# Side-chain substitutions in a minibinder against HypA

The target was the hydrogenase maturation factor HypA from an unclassified Candidatus Omnitrophota bacterium.

Target sequence: MHDIMFAGRIVDLLKDKIGKGAEQKHIVVNIALGPFTHVTAESLRSAFRILIEKESLENVVLNIQTNDVVIKCKKCGASEKIIKPVAVCPECGWGDFEIENAEEFVIQSIEIKEA

Starting binder sequence: MSEIINLNERFPLKLKYSKPYELDGRKFLAMIFESLSDPDEDIAVIPRANPDGTNDWITLDVPKSATSITLNDDDTFTLSAGTVVKIEDIQ

Predicted structure:
């Protein structure tokens, strides 16, 4: 299940980057979800909460945003941001295209703030 | 007082299949993305035309042996691995 896999990676990064004495601080993990994933913000938060039950990570908040994907027509260079079913290139219909920013999941940053 | 650790750890998808389908006079892409982080499964993205005239995608985990999608006449689709999925059951 991808939500458990992603949540597990977040926990591993937290243990690696901030595990020493961070319990007294506000920690925010900035995350982006792509449009083509099964993972929702709710499912990711639920998986994360399960994984931290036995960790000292209750002070961590997940800040989750959804990214667009960009389709670029190879023939005419037209680009479109999509979060819903298909934009076809108006110049060539179903021409060749590139897809940019097609990440399922991105762990962007960890913010550590004084409590 | 505050600190930002920039990671930008990415879990990329690679397009391995796309095919246009005409549904209700409109053109949509069906796609399969290779998950570079999942050794067992990839992601199929299948267009759906809703009765209210809106459109969305259905996403589902598929075996890596799935390399194509056929949309059948009965609101089902077939993966190249022979799996038939009924669109209304993917809610």
């Amino acid at each position: 299940m991808h939500d458990i896999m992603f949540a597990g990676r977040i926990v591993d990064l937290l243990k690696d980057k901030i595990g020493k004495g961070a319990e007294q601080k506000h920690i925010v993990v900035n995350i982006a979800l792509g449009p083509f994933t099964h993972v929702t913000a709710e499912s990711l938060r639920s998986a994360f909460r399960i994984l931290i039950e036995k960790e000292s990570l209750e002070n961590v908040v997940l800040n989750i945003q959804t990214n667009d994907v960009v389709i670029k027509c190879k023939k005419c260079g037209a680009s479109e941001k999509i979060i819903k079913p298909v934009a076809v290139c108006p110049e060539c219909g179903w021409g060749d295209f590139e897809i940019e920013n097609a990440e399922e999941f991105v762990i962007q940053s960890i913010e550590i703030k004084e409590a | 007082m505050s600190e930002i650790i920039n990671l930008n750890e990415r879990f990329p998808l690679k397009l391995k299949y796309s095919k246009p389908y005409e549904l209700d006079g409109r053109k949509f892409l069906a796609m399969i993305f290779e998950s570079l982080s999942d050794p067992d499964e990839d992601i199929a993205v299948i267009p759906r035309a809703n009765p209210d005239g809106t459109n969305d995608w259905i996403t589902l985990d598929v075996p890596k042996s799935a390399t194509s999608i056929t949309l059948n006449d009965d609101d089902t689709f077939t993966l190249s691995a022979g799996t038939v999925v009924k669109i209304e059951d993917i809610q």

All structures were computer models, and every effect on binding was predicted by scoring the modelled interface, not measured.

1. The first candidate changed the binder from I to V at position 4 and L to M at position 60, and scored level with the starting design. I4 had rested against target E111, whereas V4 only grazed target S109, I110 and E111. M60 lost a backbone hydrogen bond to target H38. These contacts apparently mattered little, and the starting design was kept.

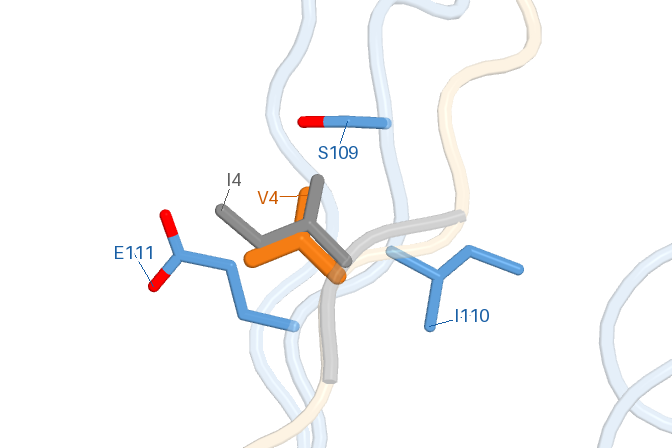
I to V at binder position 4 beside target S109, I110 and E111, with the old side chain gray, the new one orange and target residues blue. Here and below, any dashes link polar atoms that lie close in one sampled model; the text follows the consensus of the predictions, so the two can differ.

2. Substituting F to L at position 33 and D to Y at position 38 made no appreciable difference in silico, and neither was kept. The smaller L33 held target F36 but no longer reached I99. In a binder loop, Y38 traded the aspartate's hydrogen bond to target H2 for one to the target M1 backbone, and lay against target H2 and M5.

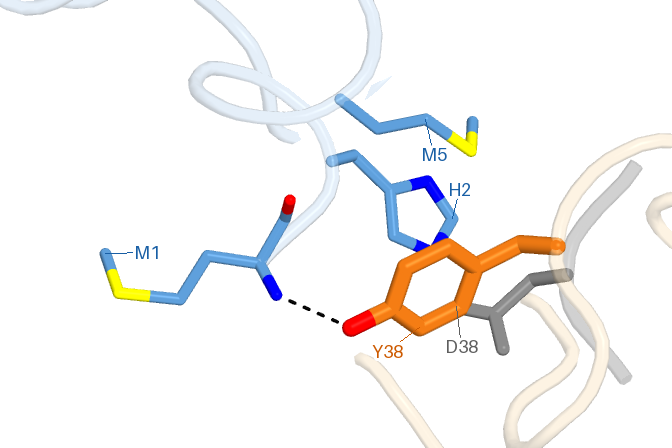
D to Y at position 38, with target M1, H2 and M5.

3. Alone, D to Y at position 38 also tied with the starting design. The ring covered target M1, H2 and M5 but gave up the hydrogen bond to H2. Broader packing may have just offset the lost polar contact, and D38 stayed.

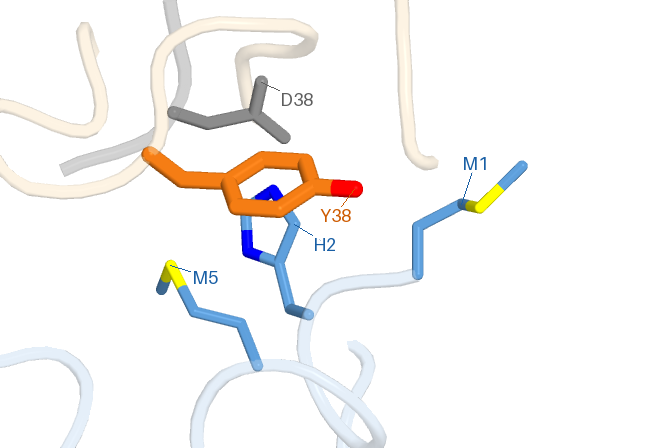
The single substitution D to Y at position 38, near target M1, H2 and M5.

4. A candidate with L to I at position 29 and D to E at position 61 scored about the same as the starting design and was set aside. I29 kept target F97 while exchanging V86 for G95. The longer E61 still touched target H38 and now reached H2, hydrogen bonding to its backbone, but binder W57 lost target I83 and K84.

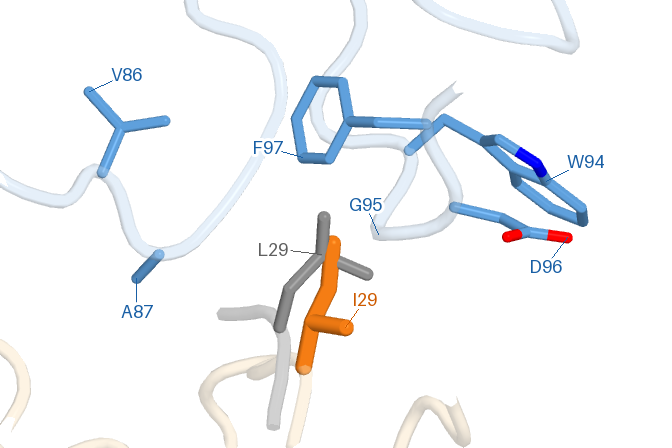
L to I at position 29, among target V86, A87 and W94 through F97.

5. With F to I at position 28, the candidate outperformed the starting design in silico and became the best design so far. F28 had lain against target P85, while I28 merely brushed A87. Binder L29 gained target A87 and G95, and binder V45 gained P85, although some contacts with target F36 and I82 disappeared. The benefit therefore probably came from neighbouring residues settling differently.

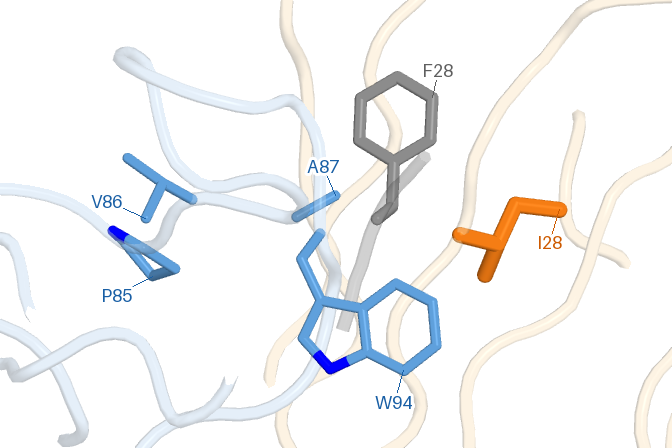
F to I at position 28, with target P85, V86, A87 and W94.

6. Next, W to Y at position 57 scored below the best design so far and was dropped. Both rings lay against target K84 and P85, so the local contacts did not explain the decline. Elsewhere, binder L29 lost target G95.

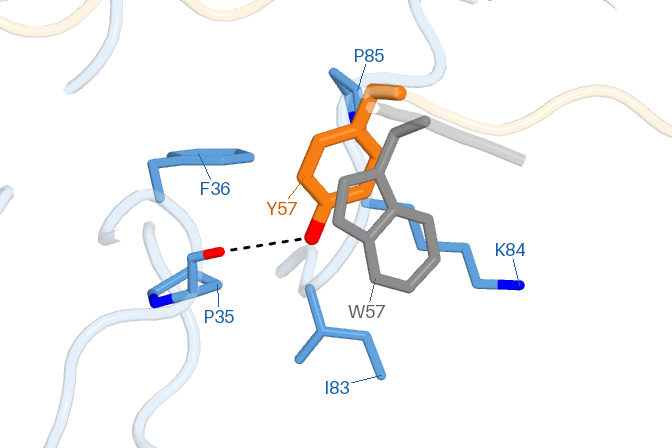
W to Y at position 57, with target P35, F36 and I83 through P85.

7. Four substitutions together, K to M at position 27, I to F at position 28, P to A at position 47 and W to Y at position 57, scored above the best design so far and were all carried forward. Each kept its target partners: V88 for M27, marginally A87 for F28, P85 through A87 for A47, and K84 and P85 for Y57. Binder N55 newly met target V86 and hydrogen bonded to the A87 backbone, suggesting a closer fit along this largely nonpolar loop. No substitution could take the credit alone. The set reversed candidate 5 and included the change from candidate 6, so a substitution's value may have depended on its neighbours.

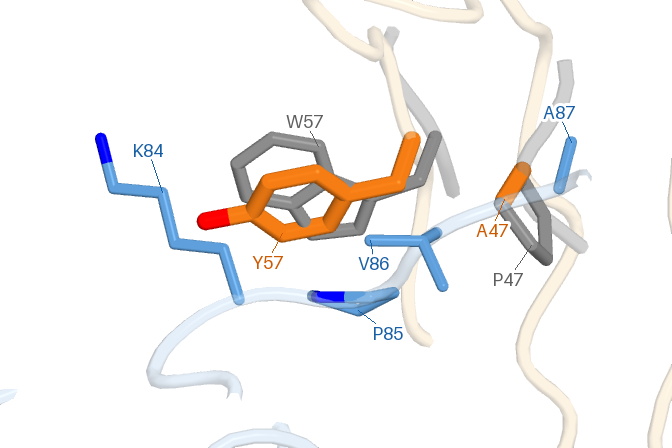
P to A at position 47 and W to Y at position 57, along target K84 through A87.

8. The pair D to N at position 38 and A to F at position 47 fell far below the best design so far and was discarded. N38 kept the hydrogen bond to target H2 but no longer packed against H2 or M5. F47 retained only target P85, losing V86 and A87, and binder M27 lost target V88. The large ring plausibly held the loop away, though its effect was not isolated.

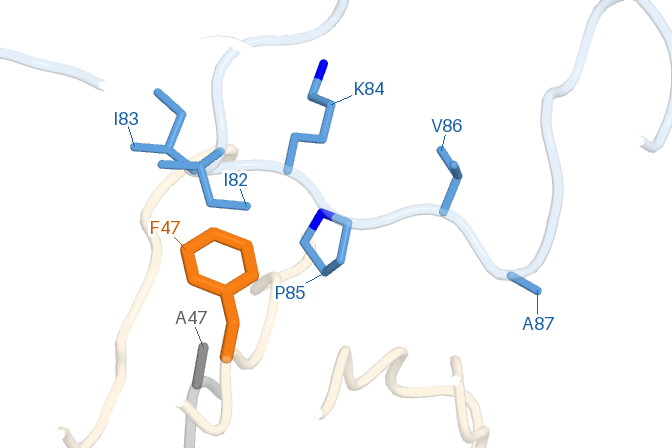
A to F at position 47, beside target I82 through A87.

9. Changing R to W at position 10 and L to R at position 13 underperformed by a wide margin in silico, and neither was adopted. W10 still touched target E103 and V106 but could not form the salt bridge to E103. Binder R13 added hydrogen bonds to the backbone of target F36, A102 and E103, yet put a charge where leucine had met the F36 ring. Either the lost ion pair or the cost of shielding that charge from water could have been responsible.

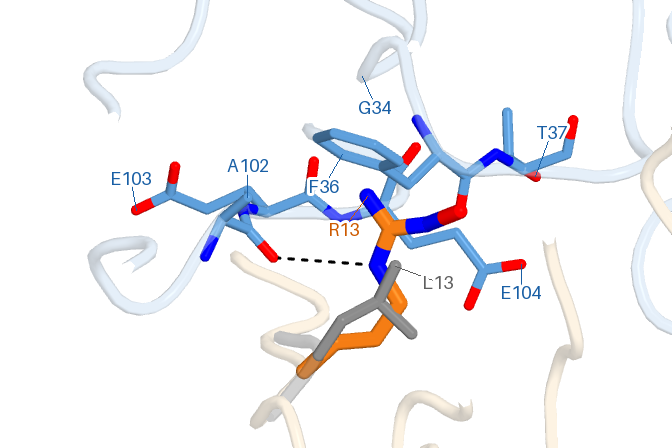
L to R at position 13, among target G34, F36, T37 and A102 through E104.

10. A candidate carrying S to E at position 2 and D to L at position 61 scored above the best design so far and replaced it. Like the serine, E2 lay against target K113, a potentially favourable neighbour for an acid, although no salt bridge appeared. L61 touched target H2 as well as H38, and binder M31 regained target F36. Glutamate had reached both histidines in candidate 4 without a net gain, so leucine's nonpolar surface may have helped, but the two substitutions were not separated.

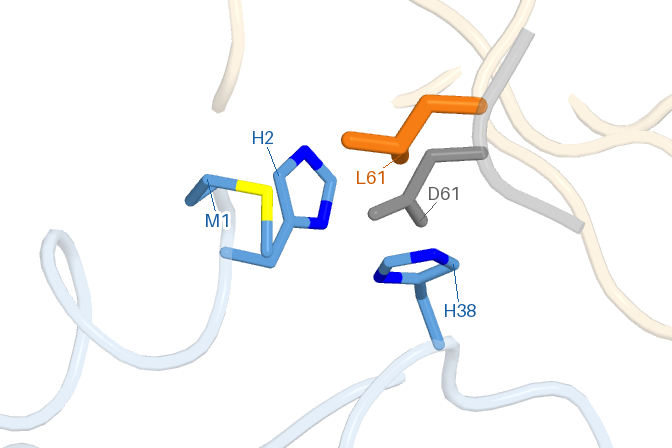
D to L at position 61, with target M1, H2 and H38.

11. R to K at position 10 with F to Y at position 11 left the score essentially unchanged, and the best design so far stood. K10 preserved the salt bridge to target E103, as expected of another long cation. Y11 lost target R9 and I107 but kept F6, F105 and the backbone hydrogen bonds to E104 and F105.

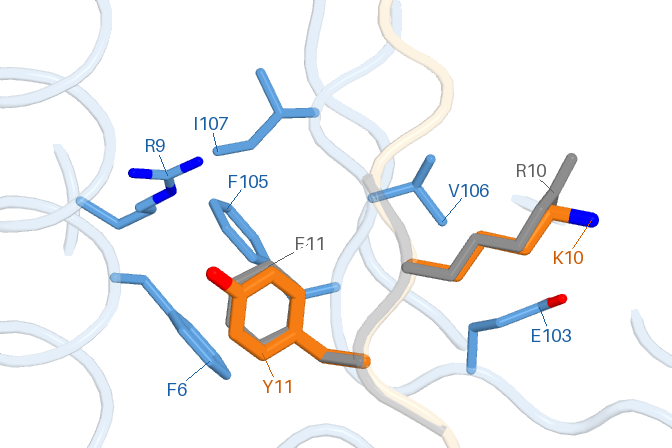
R to K at position 10 and F to Y at position 11, with target F6, R9, E103 and F105 through I107.

12. Combining L to M at position 7, P to M at position 20, M to T at position 31 and F to Y at position 33 scored below the best design so far, and the set was dropped. M7 added target L13, K17 and I107, M20 lay against target W94 and G95, and Y33 kept target F36 and I99. However, the short, polar T31 made no lasting contact, and binder V45 also lost target F36. Reduced cover of that ring may have outweighed the additions.

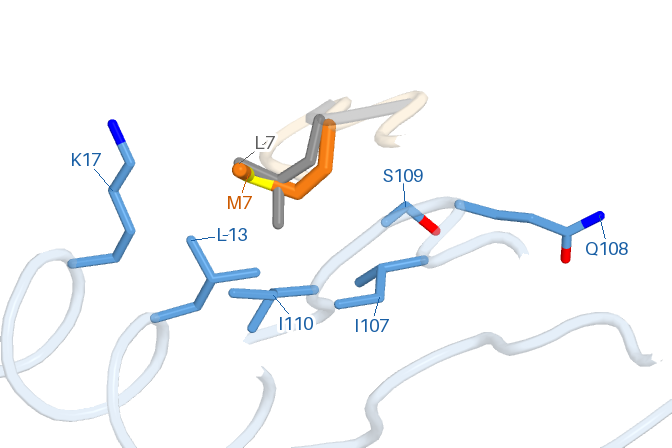
L to M at position 7, with target L13, K17 and I107 through I110.

13. The substitutions F to L at position 11 and Y to K at position 57 scored far below the best design so far and were not retained. L11 lost target R9 and I107, but so had Y11 without penalty. Position 57 was thus the likelier cause: lysine abandoned target K84 and P85, perhaps lacking a flat face for the proline and being repelled by K84. Binder V45 and A47 also lost target P85.

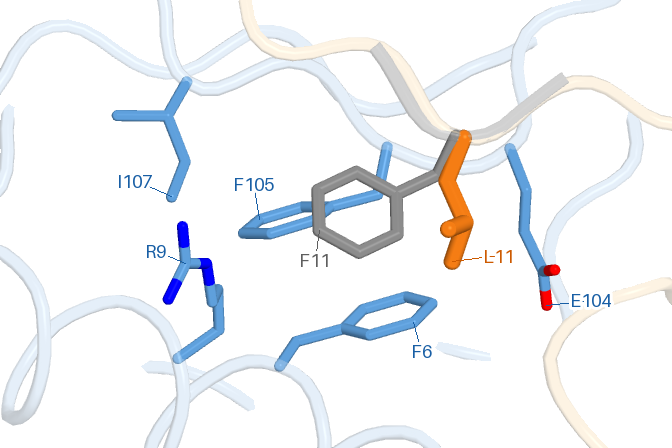
F to L at position 11, with target F6, R9, E104, F105 and I107.

14. A candidate with M to F at position 27, F to I at position 33, A to Y at position 47 and T to N at position 59 underperformed heavily in silico and was discarded. Y47 hydrogen bonded to the target P85 backbone, and N59 to target F36, T37 and H38. Meanwhile, Y47 lost target A87, F27 only skimmed target V88, and I33 lost target I99. As in candidate 8, a ring at position 47 accompanied a looser hold on the loop, which new hydrogen bonds apparently could not offset.

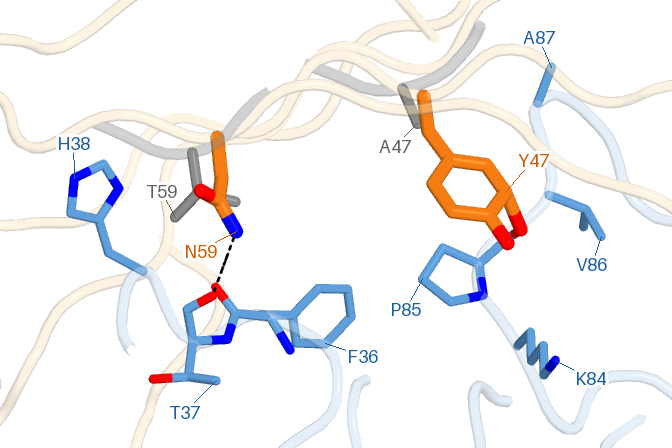
A to Y at position 47 and T to N at position 59, with target F36 through H38 and K84 through A87.

15. Together, I to L at position 5, R to Y at position 10, F to A at position 11 and L to E at position 15 scored below the best design so far, which was kept. L5 preserved its contacts, but Y10 lost the salt bridge to target E103 and A11 lost target R9 and I107. The charged E15 hardly met target F97 and I99, a nonpolar patch where leucine had contacted I99. Any of these losses could have contributed.

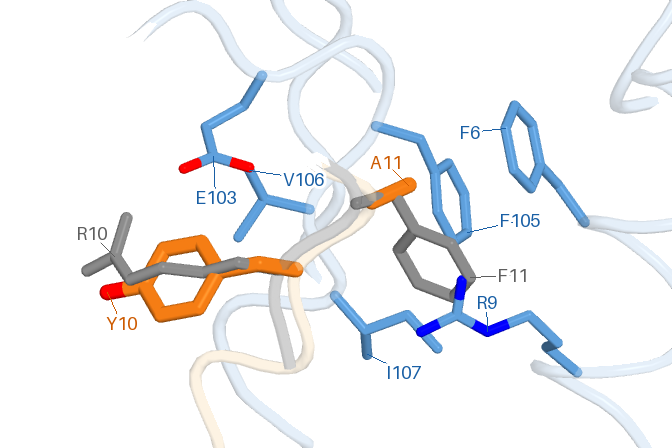
R to Y at position 10 and F to A at position 11, with target F6, R9, E103 and F105 through I107.

16. L to Y at position 60 scored on a par with the best design so far and was not adopted. Both side chains made only glancing contact with target H38, suggesting that this position contributed little.

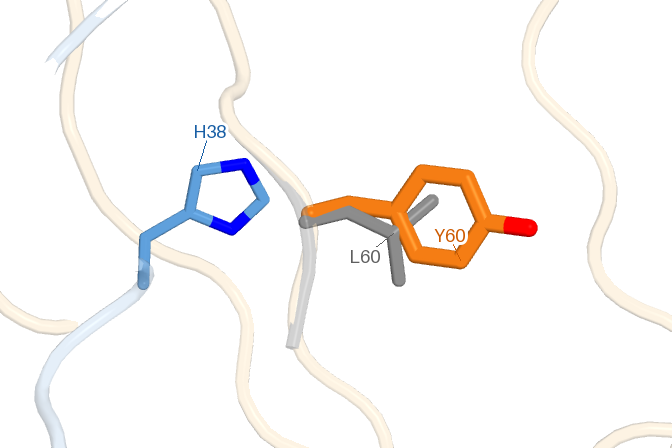
L to Y at position 60, beside target H38.

17. Neither gain nor loss in score followed E to R at position 3 with F to M at position 11, so the best design so far remained. R3 kept its contact and backbone pairing with target I112, which evidently tolerated either charge. The flexible, nonpolar M11 preserved the phenylalanine's contacts except for target I107.

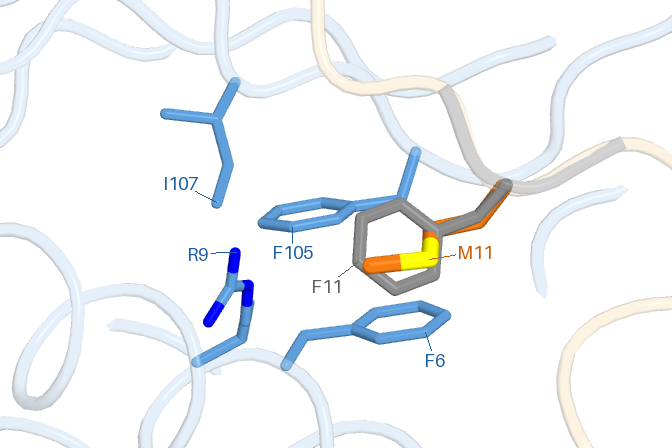
F to M at position 11, with target F6, R9, F105 and I107.

18. The set L to Q at position 7, F to M at position 11, V to T at position 45 and L to F at position 61 scored far below the best design so far and was dropped. M11 had just been tolerated, and F61 still met target H2 and H38. Q7 lost target I110, neighbouring binder N8 lost its backbone hydrogen bonds to target I107 and Q108, and T45 lost target F36. Polar side chains at these nonpolar sites may have disturbed both strand pairing and packing.

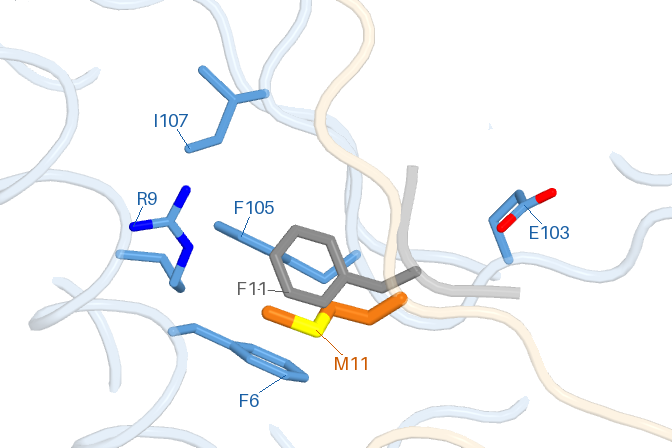
F to M at position 11, here with target F6, R9, E103, F105 and I107.

19. On its own, N to K at position 55 underperformed the best design so far by a large margin in silico and was rejected. N55 had contacted target V86 and hydrogen bonded to the A87 backbone, whereas K55 lay against the like-charged target K84. Binder M27 and L29 also lost target V88 and G95, respectively. The short amide therefore seemed to anchor this part of the interface.

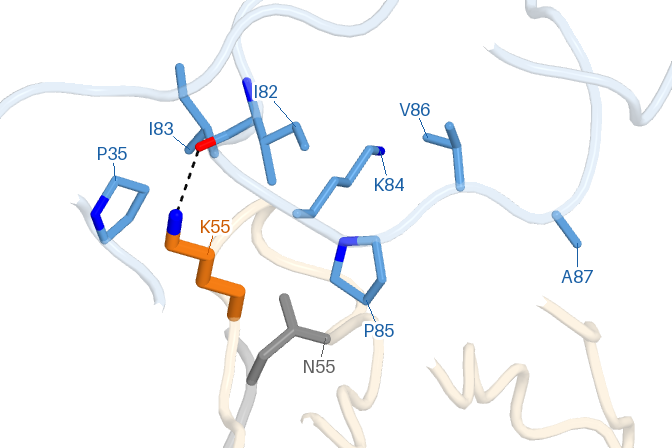
N to K at position 55, with target P35 and I82 through A87.

The best design overall was candidate 10, which scored far above the starting design and had a confidently predicted interface. It carried E2, M27, A47, Y57 and L61, with position 28 restored to phenylalanine.

Final binder sequence: MEEIINLNERFPLKLKYSKPYELDGRMFLAMIFESLSDPDEDIAVIARANPDGTNDYITLLVPKSATSITLNDDDTFTLSAGTVVKIEDIQ

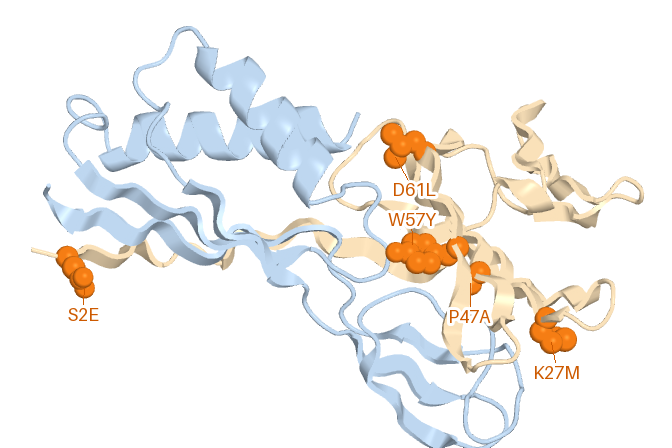
The final complex, with the target pale blue, the binder pale orange and side chains that differ from the start as orange spheres.

The predictions favoured a binder whose residues 3 to 13 paired through the backbone with target A102 through I112. Along this stretch, they favoured a nonpolar residue at position 7, arginine or lysine at position 10 opposite target E103, and a sizeable side chain such as phenylalanine, tyrosine or methionine at position 11. Nonpolar residues at binder positions 13, 15, 29, 31, 33 and 45 suited the patch around target F36, F97 and I99.

Against the target's K84 to V88 loop, the preferred combination was methionine at position 27, a small residue at 47, asparagine at 55 and an aromatic ring at 57. Leucine at binder position 61 suited target H2 and H38, while positions 3, 4 and 60 appeared permissive. The predictions argued most directly against lysine at position 55. Evidence from combined substitutions also disfavoured lysine at 57, rings at 47, loss of the cation at 10, and polar or charged residues at the nonpolar sites, even when new hydrogen bonds formed.